The binder covered a surface of acireductone dioxygenase from leotiomyceta made up of a helix, several β-strands and the loops beside them. Aromatic and other nonpolar side chains lay there among charged ones.

Target sequence: MKAYWYDNKPGDQREPHDSGRPVTVDYLASIGVQYYHFPSLESVNELAKERGYKNRDEIVVSPQAMGDVYEEKVKMFFNEHLHEDEEIRYIRDGEGYFDVRGQEDEWVRIKLAKDDLIILPAGIYHRFTTDDKNYVKAMRLFQEEPKWTPLNRGPDVDENSHRQSYLRTIQNKTVA

Starting minibinder, 64 residues: GSSDYNKPLTEAEIREFIAEFKEVMAEARRRARGGEPDYQEFIRALERYLKRKGRTRLLKLFRI

All structures and outcomes here were computed, and none has experimental backing. Each candidate carried one mutation in the binder and was compared with the reference, the best design up to that point.

## Candidate 1: L61Y

L61, in helix 3, hydrogen-bonded through its backbone to target K73. L61Y was flagged as probably looser than the reference in the prediction. No reliable pose emerged, leaving it a guess that tyrosine fitted the space poorly.

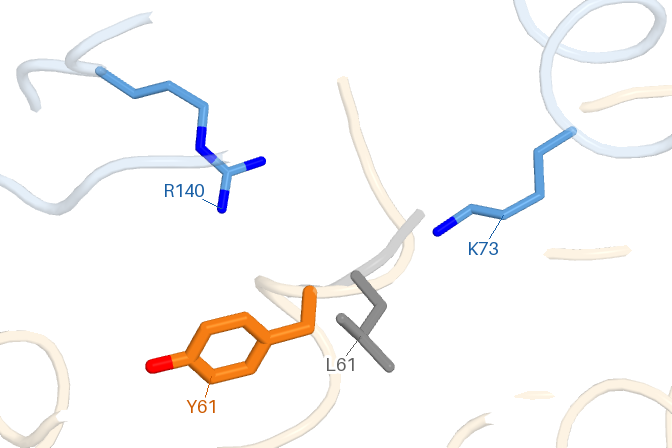
L61Y, with the old side chain in gray, the new one in orange, and target K73 and R140 in blue. Each close-up shows one of several predicted models, with close polar atoms joined by dashes; only those that persist from model to model count as bonds in the text.

## Candidate 2: F21D

F21, in helix 1, lay against target V69 and E72. Once F21D was made, the binder was predicted to grip more loosely than the reference. The complex could not be modelled with confidence. Aspartate probably removed nonpolar cover from target V69 while putting a negative charge beside E72.

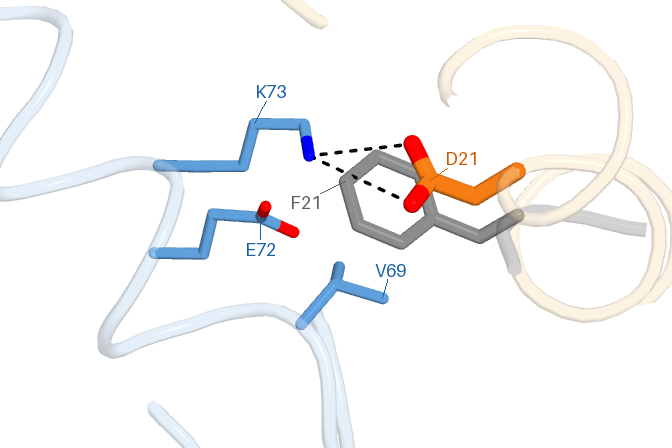
F21D with target V69, E72 and K73.

## Candidate 3: K60D

K60, in helix 3, formed a salt bridge with target D57, touched W148 and hydrogen-bonded through its backbone to R140. K60D was computed to reduce affinity greatly. No dependable pose was found, but repulsion between the new carboxylate and target D57 was a plausible cause.

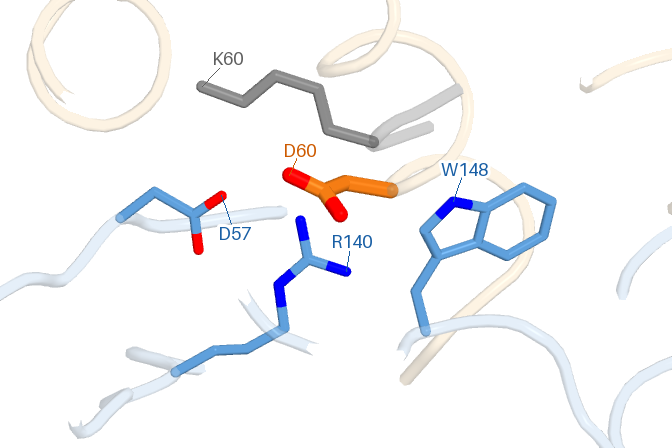
K60D with target D57, R140 and W148.

## Candidate 4: L61V

L61V put a smaller, β-branched residue where the backbone bonded to target K73. The prediction flagged it as probably looser than the reference. Its placement was uncertain. With both tyrosine and valine faring worse, the position seemed to prefer the size and shape of leucine.

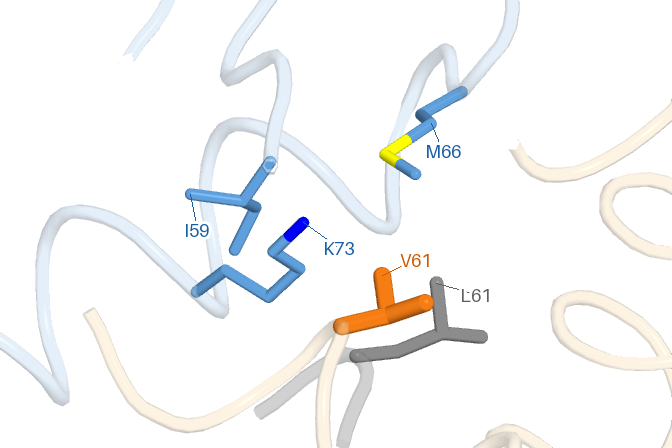
L61V with target I59, M66 and K73.

## Candidate 5: S2D

S2, in the N-terminal loop, only grazed target N55 and E145. With S2D in place, the expected grip was looser than the reference's. The aspartate sat near target E145, suggesting charge repulsion. Binder N6 also lost its hydrogen bond to the backbone of target R56, although binder M25 gained contact with target M76.

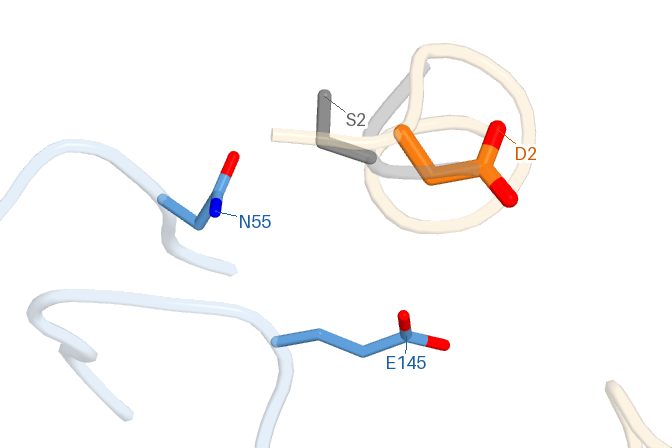
S2D with target N55 and E145.

## Candidate 6: Y5I

Loop residue Y5 rested on target N55, D57, F142, P146 and W148, and hydrogen-bonded to D57. Y5I was predicted to lower affinity. Isoleucine kept those neighbours but could not make the hydrogen bond, and binder Y39 lost its backbone bond to target N79. Whether these losses or the β-branched shape mattered was unclear.

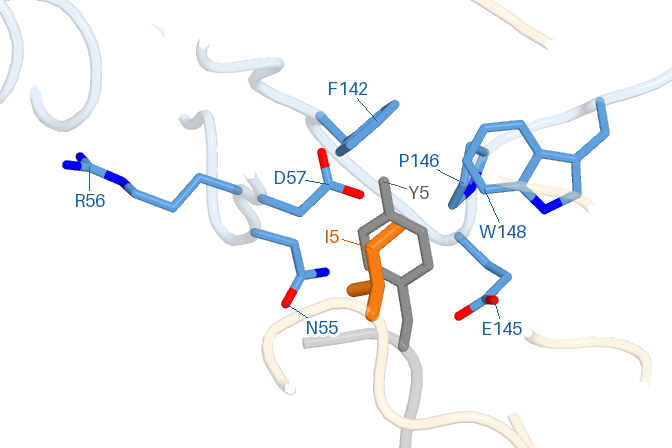
Y5I with target residues including N55, D57, F142, P146 and W148.

## Candidate 7: F17Y

F17, in helix 1, had no consistent contact with the target. F17Y was flagged as probably far tighter in the prediction, and it became the reference. Y17 lay against target K73 and hydrogen-bonded to it, so the added hydroxyl probably helped anchor the helix. Binder F21 gained contact with target K73 and M76, and binder K22 formed a salt bridge with target D68. Binder D38 lost its bond to target N152, and binder Y39 its hold on target F77 and N79.

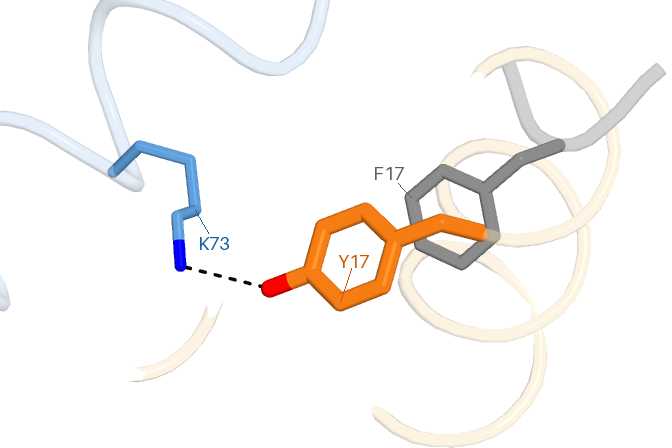
F17Y with target K73.

## Candidate 8: S2A

In the F17Y reference, S2 made no lasting target contact. After S2A, the binder was expected to grip about as tightly, and serine was retained. Alanine found no partner either, and contacts shifted a little elsewhere. The serine hydroxyl appeared dispensable, which pointed to charge as the trouble with aspartate.

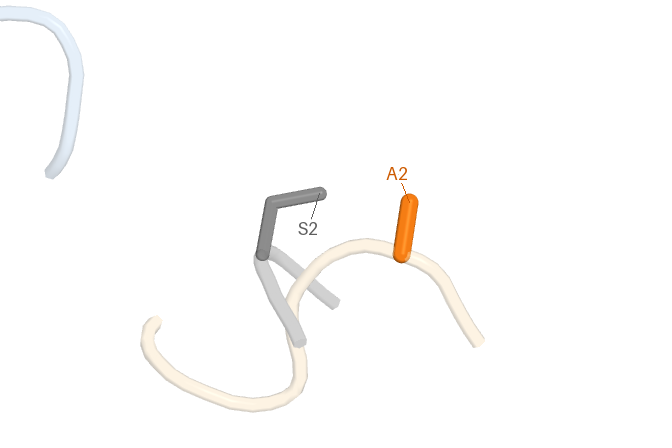
S2A, with the old binder laid onto the new pose and no target residue near enough to draw.

## Candidate 9: L59I

L59, in helix 3, leaned on target W148. L59I caused a large drop in predicted affinity. There was no trustworthy pose to explain it. Isoleucine branches closer to the backbone than leucine, which may have strained the helix or spoiled the fit against the tryptophan.

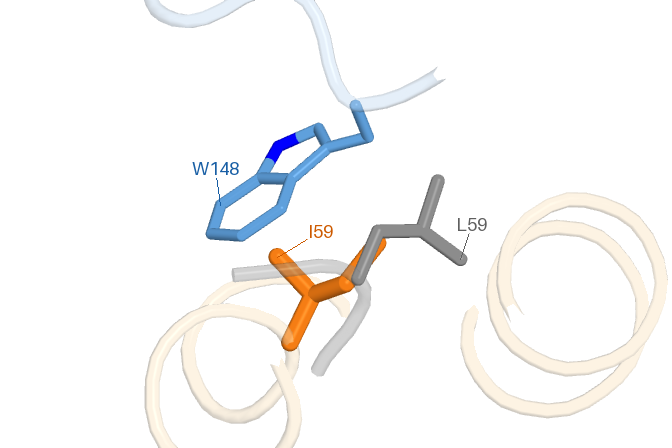
L59I with target W148.

## Candidate 10: K60L

K60L replaced the lysine that paired with target D57 and touched W148. The prediction flagged it as probably indistinguishable from the reference, and it was not kept. Leucine lost the salt bridge but preserved the contact with target W148 and the backbone bond to R140, while the binder's N-terminal loop rearranged its contacts. A positive charge therefore seemed optional here, though a negative one was poorly tolerated.

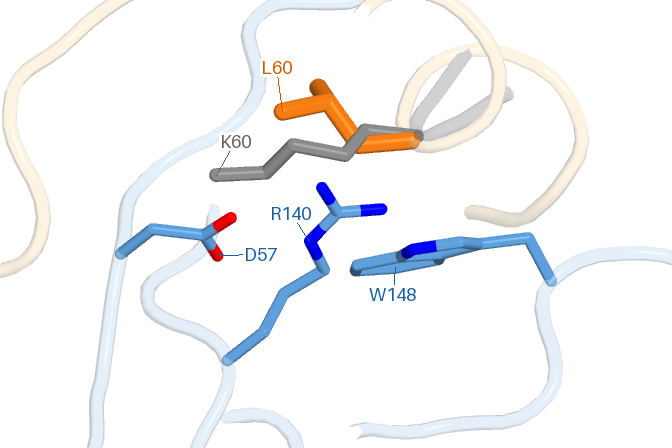
K60L with target D57, R140 and W148.

## Candidate 11: I43Y

I43, in helix 2, only brushed target M76 and T149. Once I43Y was made, the modelled grip was tighter, and the mutation joined F17Y in the reference. The ring settled against target M76, T149 and P150, probably filling space that isoleucine had left open. Binder M25 also reached target M76, and binder Q40 hydrogen-bonded to the backbone of target P150.

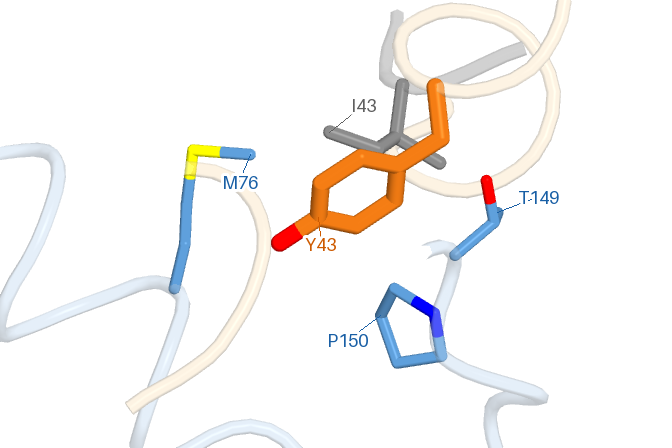
I43Y with target M76, T149 and P150.

## Candidate 12: Y5R

Y5 now contacted target N55, F142, E145 and P146. Y5R was computed to be affinity-neutral, so the reference stood. Arginine retained only target N55, and the contacts did not explain why the loss cost so little.

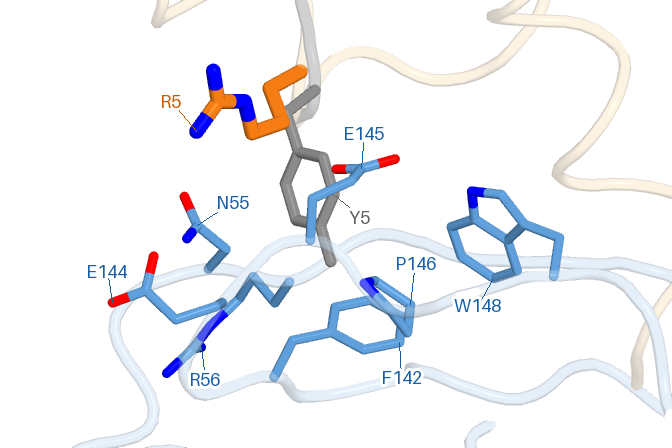
Y5R with target residues including N55, F142, E145 and P146.

## Candidate 13: I64P

The C-terminal I64 nestled against target V61, F98 and F128, its backbone hydrogen-bonded to R89. I64P was flagged as probably level with the reference in predicted binding and was not adopted. Proline kept the backbone bond and met target F77 and F128, apparently exchanging one set of nonpolar contacts for a comparable one.

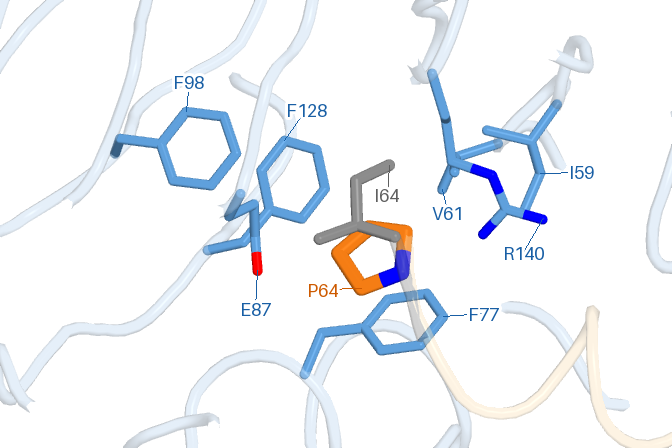
I64P with target residues including V61, F77, F98 and F128.

## Candidate 14: Y39F

Y39, in helix 2, hydrogen-bonded to target E72 and K75 and rested on M76. With Y39F, the binder was predicted to hold more loosely than the reference. Phenylalanine touched target M76 and N79 but made neither hydrogen bond. The missing hydroxyl was the likely cost, despite a new backbone bond from binder I64 to target R140.

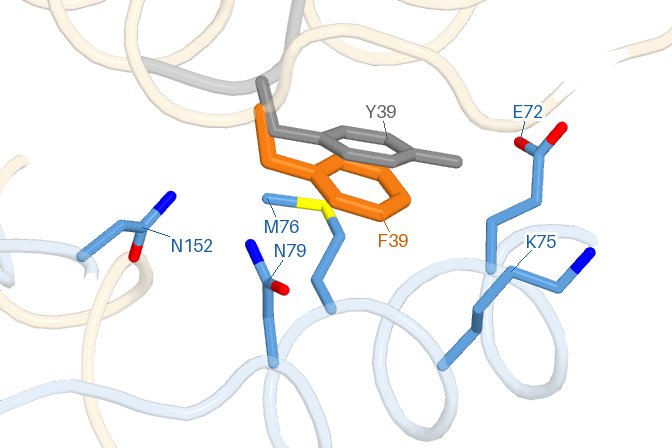
Y39F with target E72, K75, M76, N79 and N152.

## Candidate 15: Y5L

Y5L removed the ring that lay on target N55, F142, E145 and P146. It was predicted to enhance affinity and was carried forward with F17Y and I43Y. Leucine contacted target N55, F142, E145 and W148, while binder Y39 lost its bond to target K75. Leucine's shape may have suited this partly aromatic patch. Reaching target W148 was not a full explanation, since isoleucine had also done so in an earlier background.

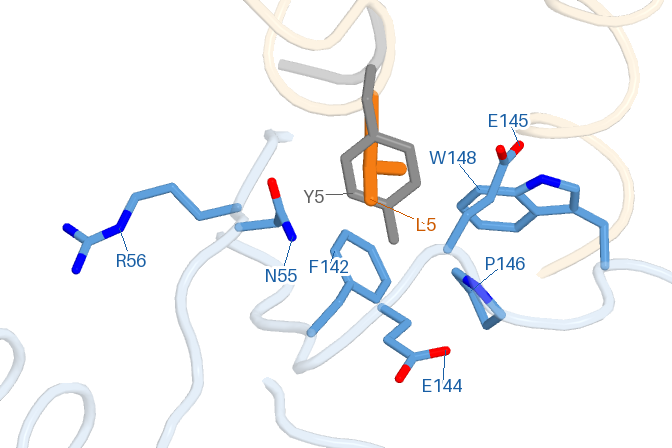
Y5L with target residues including N55, F142, E145, P146 and W148.

## Candidate 16: K22I

K22, in helix 1, formed a salt bridge with target D68 and touched V69. The prediction flagged K22I as probably no different from the reference, and lysine stayed. Isoleucine kept only the contact with target V69, suggesting that the salt bridge added little, as is common for ion pairs exposed to water.

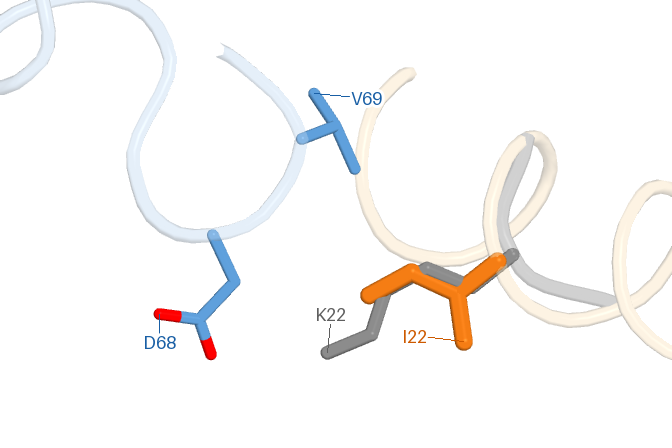
K22I with target D68 and V69.

## Candidate 17: Y43M

Y43 spanned target M76, T149 and P150. Once Y43M was made, the expected grip was far looser than the reference's. Methionine touched target W148, T149 and P150 but missed M76. Binder L5 came away from target N55, F142 and E145, while binder D38 and Y39 regained their starting contacts. Since isoleucine had also engaged target M76 poorly, a rigid ring reaching it probably helped seat the whole binder.

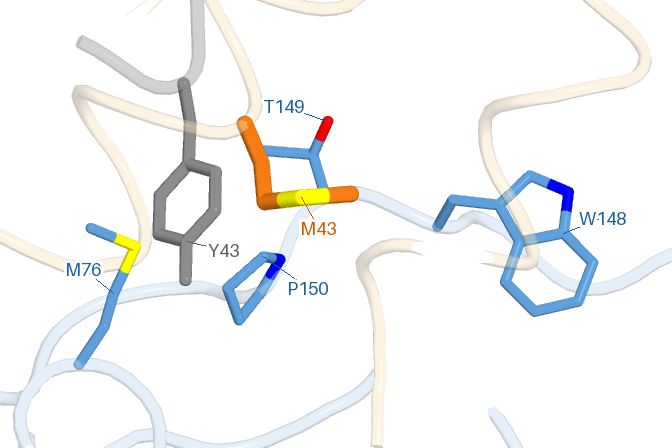
Y43M with target M76, W148, T149 and P150.

## Candidate 18: R63Q

R63, in the C-terminal loop, formed salt bridges with target D85 and E87, contacted H83, R140, K147 and W148, and sat near the like-charged R89. R63Q was affinity-neutral in the prediction and was not kept. Glutamine gave up the salt bridges but added hydrogen bonds to target R89 and the backbone of W148. Those bonds and the relief of repulsion may have balanced the loss.

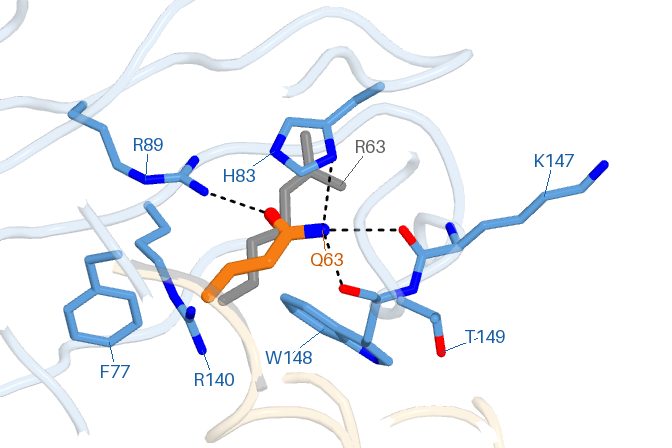
R63Q with target residues including H83, R89, R140, K147 and W148.

## Final design

The best design was Y5L+F17Y+I43Y, predicted to bind far better than the start.

Final sequence: GSSDLNKPLTEAEIREYIAEFKEVMAEARRRARGGEPDYQEFYRALERYLKRKGRTRLLKLFRI

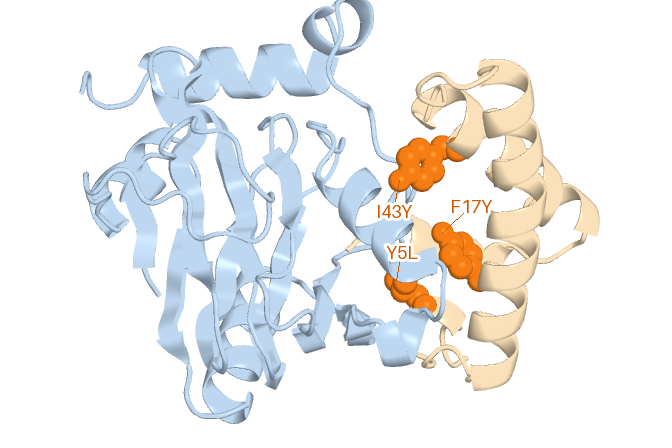
The final complex, with the target in pale blue, the binder in pale orange and the side chains of Y5L+F17Y+I43Y as orange spheres.

## What this target wanted

Along the target helix, the predictions favored aromatic binder residues: Y17 bonding to target K73, F21 covering target V69, Y39 bonding to target E72, and Y43 spanning target M76, T149 and P150. Tyrosine outranked phenylalanine at binder positions 17 and 39, and outranked isoleucine and methionine at 43.

Leucine was favored at binder positions 5 and 59, against target W148, and at 61, against target I59. β-Branched replacements fared worse at all three, as did tyrosine at 61.

The predictions also disfavored aspartate at binder positions 2, 21 and 60, near target E145, E72 and D57 respectively. The salt bridges tested seemed less important: binder positions 22, 60 and 63 accepted uncharged residues that preserved packing or hydrogen bonds. At the binder's C-terminus, either isoleucine or proline suited the target's phenylalanine-lined pocket.